# Antibody variants at the interface with HicB

The target was a HicB protein from Chroococcales cyanobacteria, of which the sequence shown may be a single domain. The site spanned a set of strands, their adjoining loops and a helical face, mixing hydrophobic side chains with many acidic ones.

Target sequence: MMKYKGYEAKIEYDEEDRLFFGRVINIKDVIVFDGLSVDELEQAFHEVIDEYLSDCQTLNKTPEKPISQLSSLMSGE

Starting antibody Fv, heavy and light variable domains: VH: QVQLVQSGAEVKKPGSSVKVSCKASGYTGRYYQIHWVRQAPGQGLEWMGIIFMYDGHAYYNQRFKGRVTITADESTSTAYMELSSLRSEDTAVYYCARNTIFNTALAYWGQGTLVTVSS VL: DIVMTQTPLSLSVTPGQPASISCRSSQSLLDDRGINLLHWYLQKPGQSPQLLIYKASDRASGVPDRFSGSGSGTDFTLKISRVEAEDVGVYYCMQTFKLPHTFGQGTKLEIK

The two are predicted to dock like this:
Amino acid sequence: MMKYKGYEAKIEYDEEDRLFFGRVINIKDVIVFDGLSVDELEQAFHEVIDEYLSDCQTLNKTPEKPISQLSSLMSGE
Amino acid sequence: QVQLVQSGAEVKKPGSSVKVSCKASGYTGRYYQIHWVRQAPGQGLEWMGIIFMYDGHAYYNQRFKGRVTITADESTSTAYMELSSLRSEDTAVYYCARNTIFNTALAYWGQGTLVTVSS
Amino acid sequence: DIVMTQTPLSLSVTPGQPASISCRSSQSLLDDRGINLLHWYLQKPGQSPQLLIYKASDRASGVPDRFSGSGSGTDFTLKISRVEAEDVGVYYCMQTFKLPHTFGQGTKLEIK
Repeated sequence: MMKYKGYEAKIEYDEEDRLFFGRVINIKDVIVFDGLSVDELEQAFHEVIDEYLSDCQTLNKTPEKPISQLSSLMSGE
Repeated sequence: QVQLVQSGAEVKKPGSSVKVSCKASGYTGRYYQIHWVRQAPGQGLEWMGIIFMYDGHAYYNQRFKGRVTITADESTSTAYMELSSLRSEDTAVYYCARNTIFNTALAYWGQGTLVTVSS
Repeated sequence: DIVMTQTPLSLSVTPGQPASISCRSSQSLLDDRGINLLHWYLQKPGQSPQLLIYKASDRASGVPDRFSGSGSGTDFTLKISRVEAEDVGVYYCMQTFKLPHTFGQGTKLEIK
């Protein structure tokens, strides 16, 4: 499971297409990405999250926050 | 404003190929997908495939196996769909469509490209 | 492939009356987060399809509140509380739960 800026992603390997799929979890928005290697998938994850946050700002949409990020804010860490 | 502009109508003979382009504008991000959907005259919508623009990897409906190729040029924000070994049954309007980064629903659609296959 | 079945395939509605369209999938479209990956489109005569409802019940931007979506899992409904002349066209449901993505056959709505 990959983590970035409080977001988490589930990773699946698709043997038929020989690539990795990623899906962001713990939010209602549906964010997907893929990569041909673990390194490419991790880079895609970071960049898709950064683009998601930027698009939210542009569209005046409040980005969804995962429960773990809320726990961190509550703990004061 | 996000827009998808497709190449113009084509008339083709059976056995030939067609390549339809779809240029996306009004969005500067990289992490979107372009889908291809066709509609034969008087018929419903048929999903053909999807491409992830940033890495150029495409997924196909098996009904078109071996005949469809979807490609992308990320530098021009343009996707292409090529259908080979054309038959009269391939006469249809071909649409490109795009999801937003927030969900997989097709929020934006091109104007459609009529491809007519006749002898 | 996930088969999407719409009923009815055609309906005629008097202006101002409600309409209801059913979409059934051959398997659940509910993901592990509780999100239904089922979407509705309207194709008006001579136009490209346009998104009406996504994730079963969320209205797309600019869609009037007389359109509503409901359902979960395998059974979904699109409702129009008061049909207007501009609602004429063909309505399609679509799943994006699994590749290949699939559409229902379409439901043609006419004014009588």

All structures and binding outcomes described here were computed, not measured. Residues are numbered sequentially along each chain, not by an antibody scheme. Each step was compared with the template, the best design up to that point.

## The heavy chain against the target's strands

In step 1, heavy Q33F in CDR-H1 gave a much lower predicted affinity. Heavy Gln33 had only grazed target Val32, and the variant could not be placed reliably on the target. A rigid aromatic ring may have been too bulky for the space.

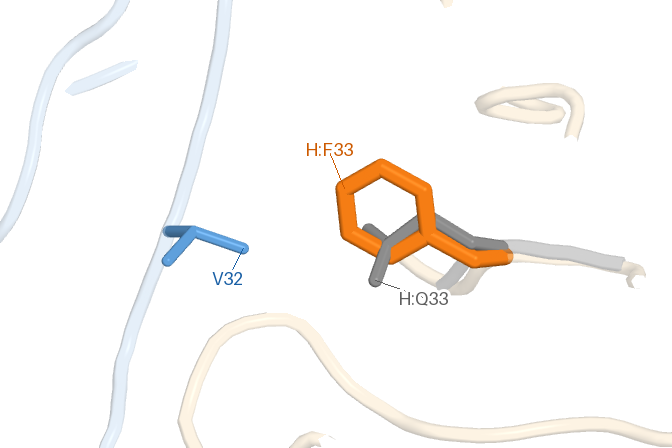
Heavy Q33F overlaid on the template's pose near target Val32, with the old side chain gray, the new one orange and the target blue. Each close-up shows one of several predicted models, with close polar atoms joined by dashes; the text follows the consensus of the predictions, so the two can differ.

In step 2, heavy D55S in CDR-H2 was predicted to be beneficial. Heavy Asp55 had held a negative charge close to target Asp34, whereas serine formed a hydrogen bond to that residue. Exchanging repulsion for a neutral hydroxyl donor probably explained the gain, and this variant became the template.

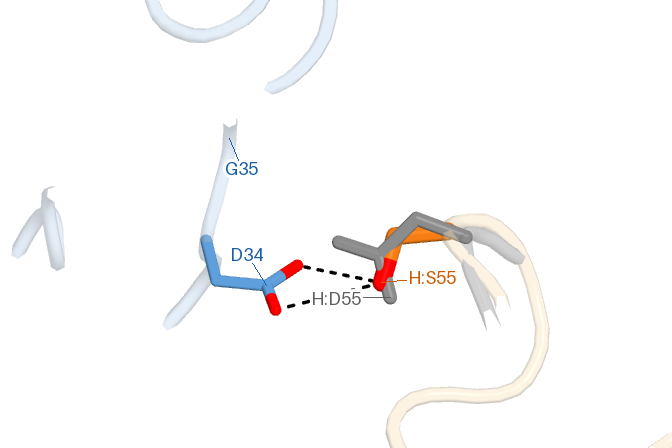
Heavy D55S with target Asp34 and Gly35.

Step 3, heavy T104M in CDR-H3, lowered the predicted affinity. Threonine had rested against target Val32, but the longer methionine only brushed Val30 and Val32. Heavy Phe102 also lost contact with target Asp55, and light Asp31 and Asp32 lost their respective salt bridges to target Arg23 and Lys10, suggesting a wider shift in the fit.

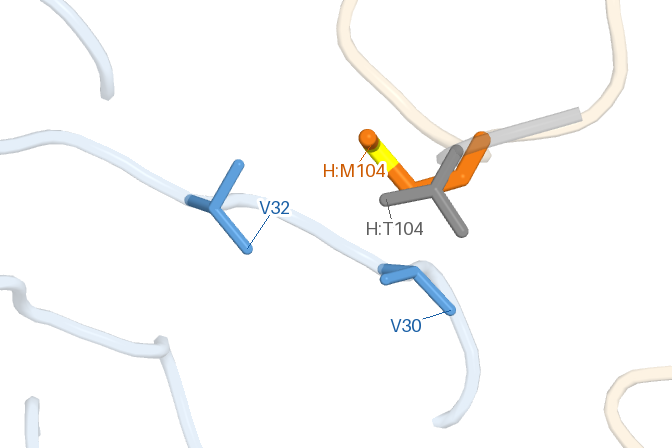
Heavy T104M with target Val30 and Val32.

## Heavy CDR-H1 and CDR-H2 across helix and strands

Step 4 combined heavy Y27R/F52H and was predicted to be strongly deleterious. Heavy Tyr27 had packed against and hydrogen-bonded to target Glu51 and Asp55, while heavy Phe52 had lain against target Phe21, Phe33 and Asp34. No dependable binding geometry emerged, and this step alone could not apportion the loss between the edits.

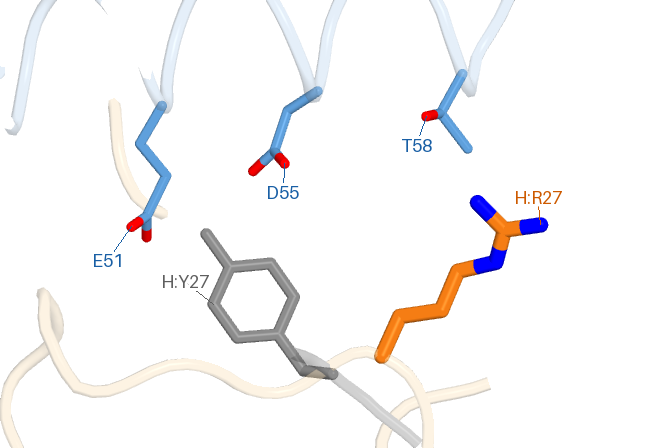
Heavy Y27R overlaid on the template's pose, with target Glu51, Asp55 and Thr58.

Heavy H57R, in step 5, was predicted to be neutral and was not kept. Histidine had hydrogen-bonded to target Asp34 and touched Leu36. Arginine formed salt bridges with target Asp34 and Glu40 and packed against Gly35 and Leu36. The cost of desolvating and ordering a long charged side chain may have offset these contacts.

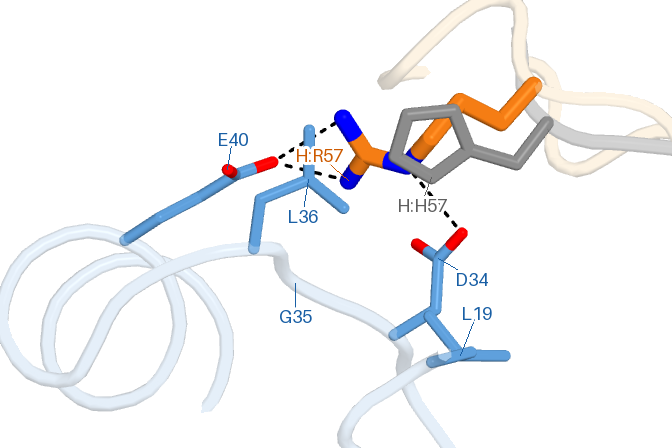
Heavy H57R with target Leu19, Asp34, Gly35, Leu36 and Glu40.

Predicted affinity was much lower for heavy F52I in step 6. Phenylalanine had met target Phe21, Phe33 and Asp34, but isoleucine yielded no reliable complex. Hydrophobicity alone appeared insufficient, perhaps because a branched side chain could not reproduce the fit of a flat ring on this aromatic patch.

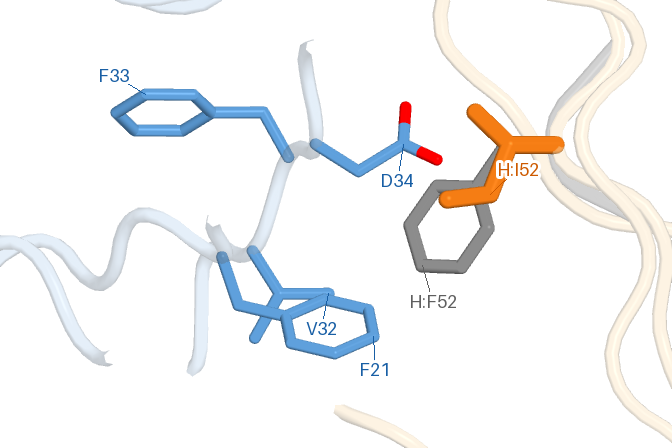
Heavy F52I overlaid on the template's pose, with target Phe21, Val32, Phe33 and Asp34.

## CDR-H3, CDR-H2 and the light-chain loops

Step 7, heavy F102L/light L99F, sharply lowered the predicted affinity. Heavy Phe102 had nestled among target Asp29, Tyr52, Asp55, Cys56, Leu59 and Lys61. Leucine kept the backbone hydrogen bond to target Val30 but no longer reached Asp55, Cys56 or Leu59. In CDR-L3, light Leu99 had skimmed target Phe21, and its replacement found no lasting partner. Heavy Tyr59, heavy Thr104 and light Asp31 also lost contacts. An underfilled pocket was a plausible cause, although neither edit was tested alone.

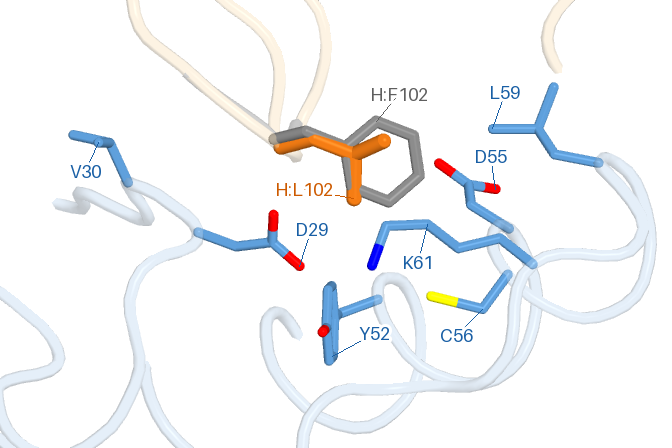
Heavy F102L with target Asp29, Val30, Tyr52, Asp55, Cys56, Leu59 and Lys61.

In step 8, heavy N103W/light K55D was predicted to be strongly deleterious. Heavy Asn103 had paired its backbone with that of target Val30, and light Lys55 in CDR-L2 had hydrogen-bonded to the backbone of target Lys28. The variant's placement was uncertain. Tryptophan's bulk, aspartate's inability to donate a hydrogen bond, or both may have disrupted the fit against this target loop.

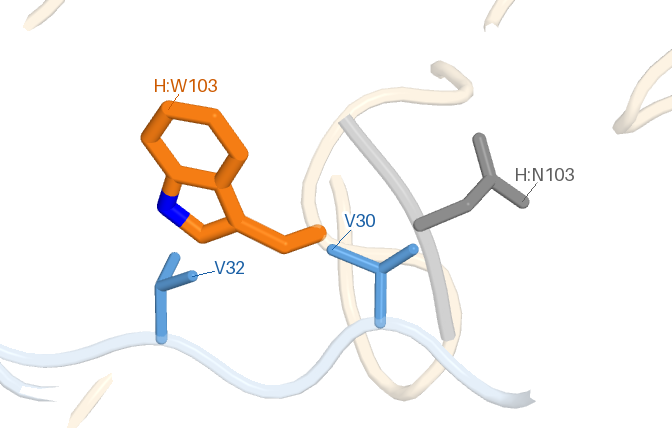
Heavy N103W with target Val30 and Val32.

Step 9 tested heavy F52H alone, and predicted affinity was again much lower. With histidine replacing the ring that had met target Phe21, Phe33 and Asp34, no trustworthy pose was found. This edit could therefore have accounted for step 4, leaving the effect of heavy Y27R unknown. Histidine, although aromatic, was probably too small or too polar here.

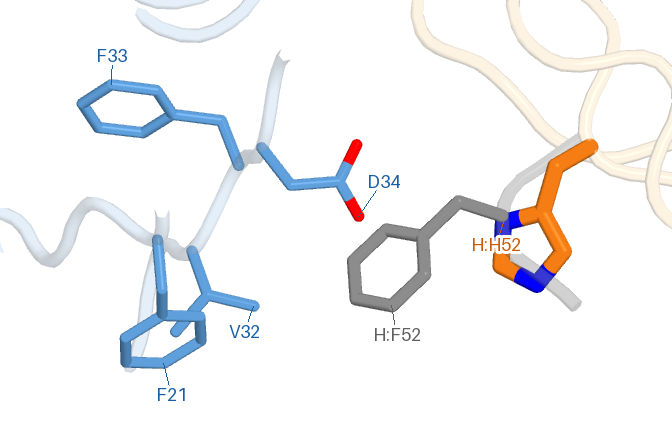
Heavy F52H with target Phe21, Val32, Phe33 and Asp34.

Light K55W, in step 10, gave a far lower predicted affinity. Tryptophan lay against target Lys28 and Asp29 but gave up lysine's hydrogen bond to the Lys28 backbone. The backbone bond between heavy Asn103 and target Val30 also disappeared, as did packing contacts from heavy Tyr59 and Phe102. The large ring may have displaced the target loop from CDR-H3.

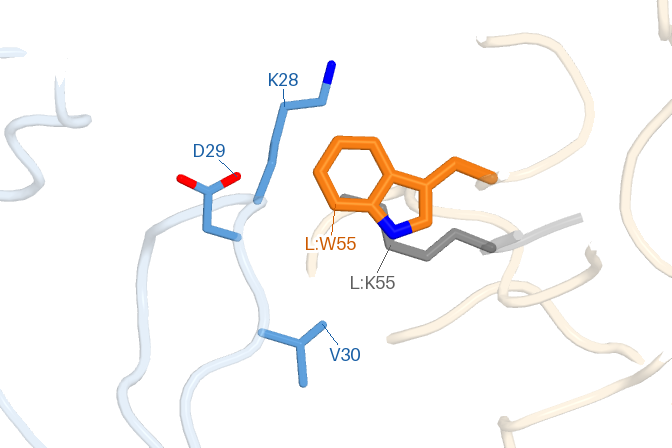
Light K55W with target Lys28, Asp29 and Val30.

## The helical face and surrounding contacts

Step 11 paired heavy Y31F/Y59R, and predicted affinity was higher. Heavy Phe31 lost tyrosine's hydrogen bond to target Glu47 but kept its packing against Ala44, Glu47, Val48 and Glu51 and added Phe33. Heavy Tyr59 had touched target Asp17, Leu19 and Phe21 and hydrogen-bonded to Asp34; arginine retained Leu19 and formed salt bridges with Asp14 and Asp17. Elsewhere, heavy Tyr54 engaged target Glu47, and heavy Lys65 paired with target Asp17. Nonpolar packing and charge complementarity could each have contributed, and both edits entered the template.

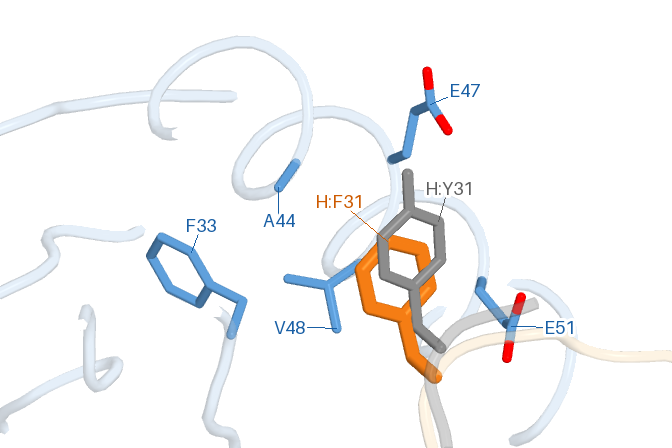
Heavy Y31F with target Phe33, Ala44, Glu47, Val48 and Glu51.

In step 12, heavy R30H left the predicted affinity essentially unchanged and was not adopted. Histidine lost arginine's salt bridge to target Glu47 but preserved the hydrogen bond from its own backbone to target Glu51. The salt bridge apparently added little.

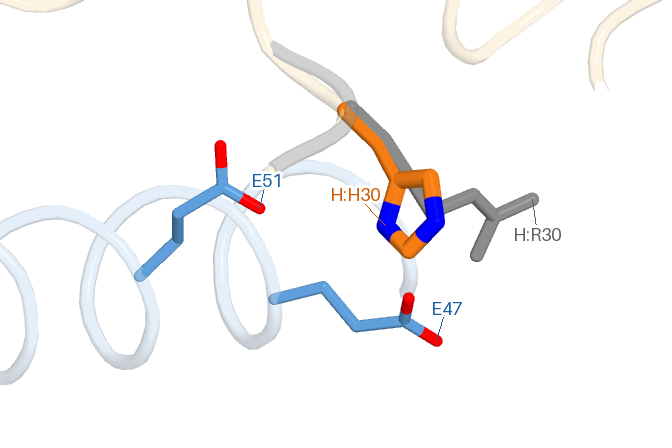
Heavy R30H with target Glu47 and Glu51.

Step 13, heavy F102L/light D32A, was predicted to be strongly deleterious. Leucine held the backbone bond to target Val30 and still touched Tyr52 and Lys61, but lost Asp29, Cys56 and Leu59. Light Ala32 could not maintain the salt bridge to target Lys10, and heavy His57, Lys65 and Thr104 also shed contacts. Large predicted losses in both variants carrying heavy F102L implicated that edit without isolating it.

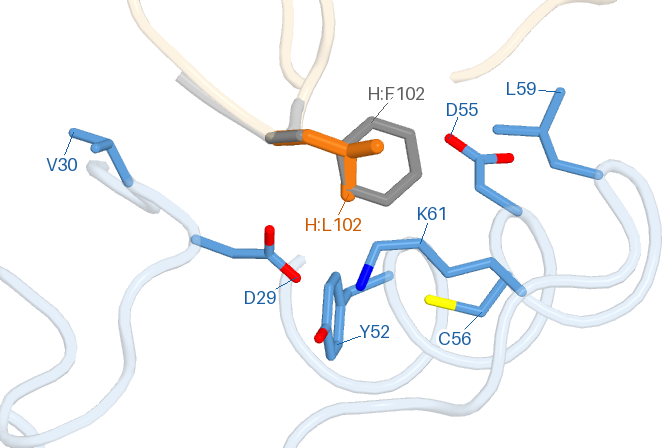
Heavy F102L among target Asp29, Val30, Tyr52, Asp55, Cys56, Leu59 and Lys61.

Heavy Q33I, in step 14, was predicted to be neutral, so the template stayed as it was. Like glutamine, isoleucine made only marginal contact with target Val32. Heavy Tyr54 switched from target Glu47 to Asp34, and heavy Lys65 lost its salt bridge. Together with step 1, this suggested room for a medium-sized side chain but not a phenyl ring.

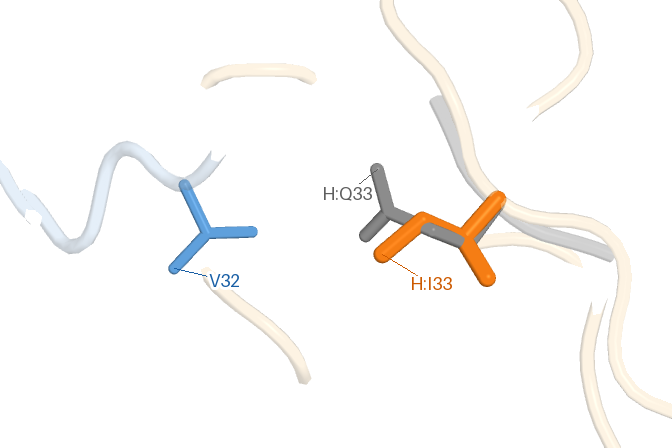
Heavy Q33I with target Val32.

## Light CDR-L1 near target Arg23

In step 15, light R33N raised the predicted affinity. In the template, arginine had touched and hydrogen-bonded to target Asn26. Asparagine instead bonded to the backbone of target Val24 and Asn26 and packed against Ile25. The short, neutral amide probably suited this backbone better and may have eased repulsion from nearby target Arg23. The edit was carried forward.

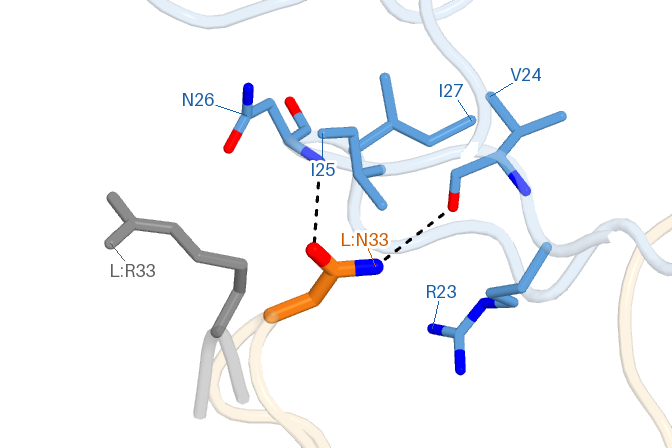
Light R33N with target Arg23, Val24, Ile25, Asn26 and Ile27.

Predicted affinity was lower for light D31Q/L37Y in step 16. Light Gln31 merely rested against target Arg23, where aspartate had formed a salt bridge, while light Tyr37 contacted target Val30 as leucine had. Light Asp32 picked up a salt bridge to target Arg23, but light Asn33 lost its packing and both bonds to the target backbone. Either edit could have disturbed the loop, and neither was kept.

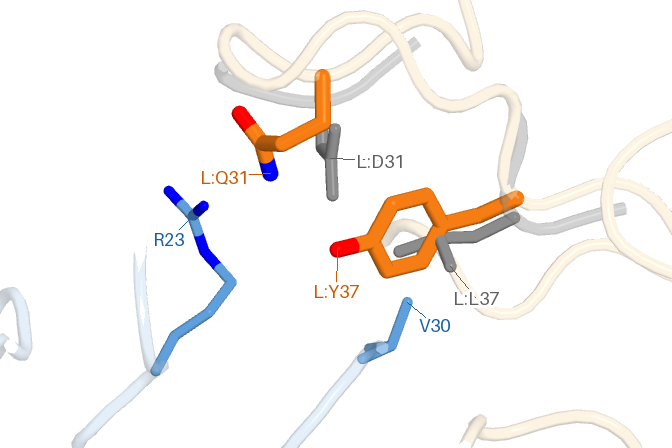
Light D31Q/L37Y with target Arg23 and Val30.

## The interface as a whole

The best design was the step 15 variant, carrying heavy Y31F/D55S/Y59R and light R33N. Its predicted affinity was much higher than that of the starting design, and its interface was modelled with confidence.

Final design: VH: QVQLVQSGAEVKKPGSSVKVSCKASGYTGRFYQIHWVRQAPGQGLEWMGIIFMYSGHARYNQRFKGRVTITADESTSTAYMELSSLRSEDTAVYYCARNTIFNTALAYWGQGTLVTVSS VL: DIVMTQTPLSLSVTPGQPASISCRSSQSLLDDNGINLLHWYLQKPGQSPQLLIYKASDRASGVPDRFSGSGSGTDFTLKISRVEAEDVGVYYCMQTFKLPHTFGQGTKLEIK

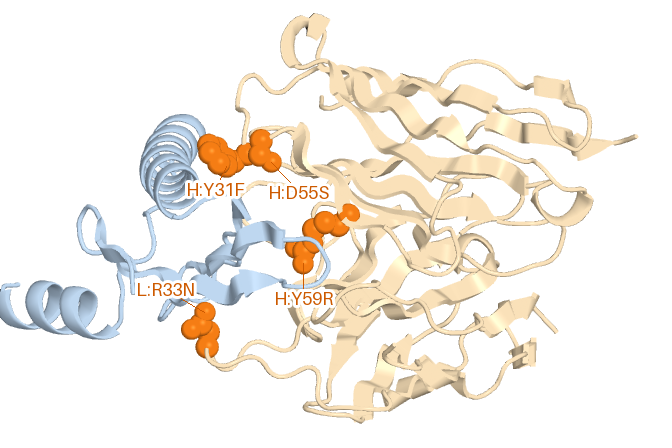
The whole final complex, with the target pale blue, the binder pale orange and the side chains that differ from the start as orange spheres.

The predictions favored an aromatic core on the heavy chain. Support was clearest for heavy Phe52 against target Phe21 and Phe33, and less direct for heavy Phe102 beside target Tyr52, Cys56 and Leu59. Heavy Tyr27, Phe31 and Ile101 covered the helical face. The backbones of heavy Phe102 and Asn103, together with light Lys55, held the target loop at Lys28 and Val30, next to a compact heavy Thr104.

Around this core, the predictions favored matched polar groups: a small neutral donor at heavy position 55, a short amide at light position 33 and, on the evidence of paired edits, arginine at heavy position 59 and aspartates at light positions 31 and 32. They disfavored a negative charge beside target Asp34, replacement of heavy Phe52, and bulkier side chains at heavy positions 33 and 104 or light position 55. Salt bridges gained at heavy position 57 or lost at heavy position 30 made little difference to predicted affinity.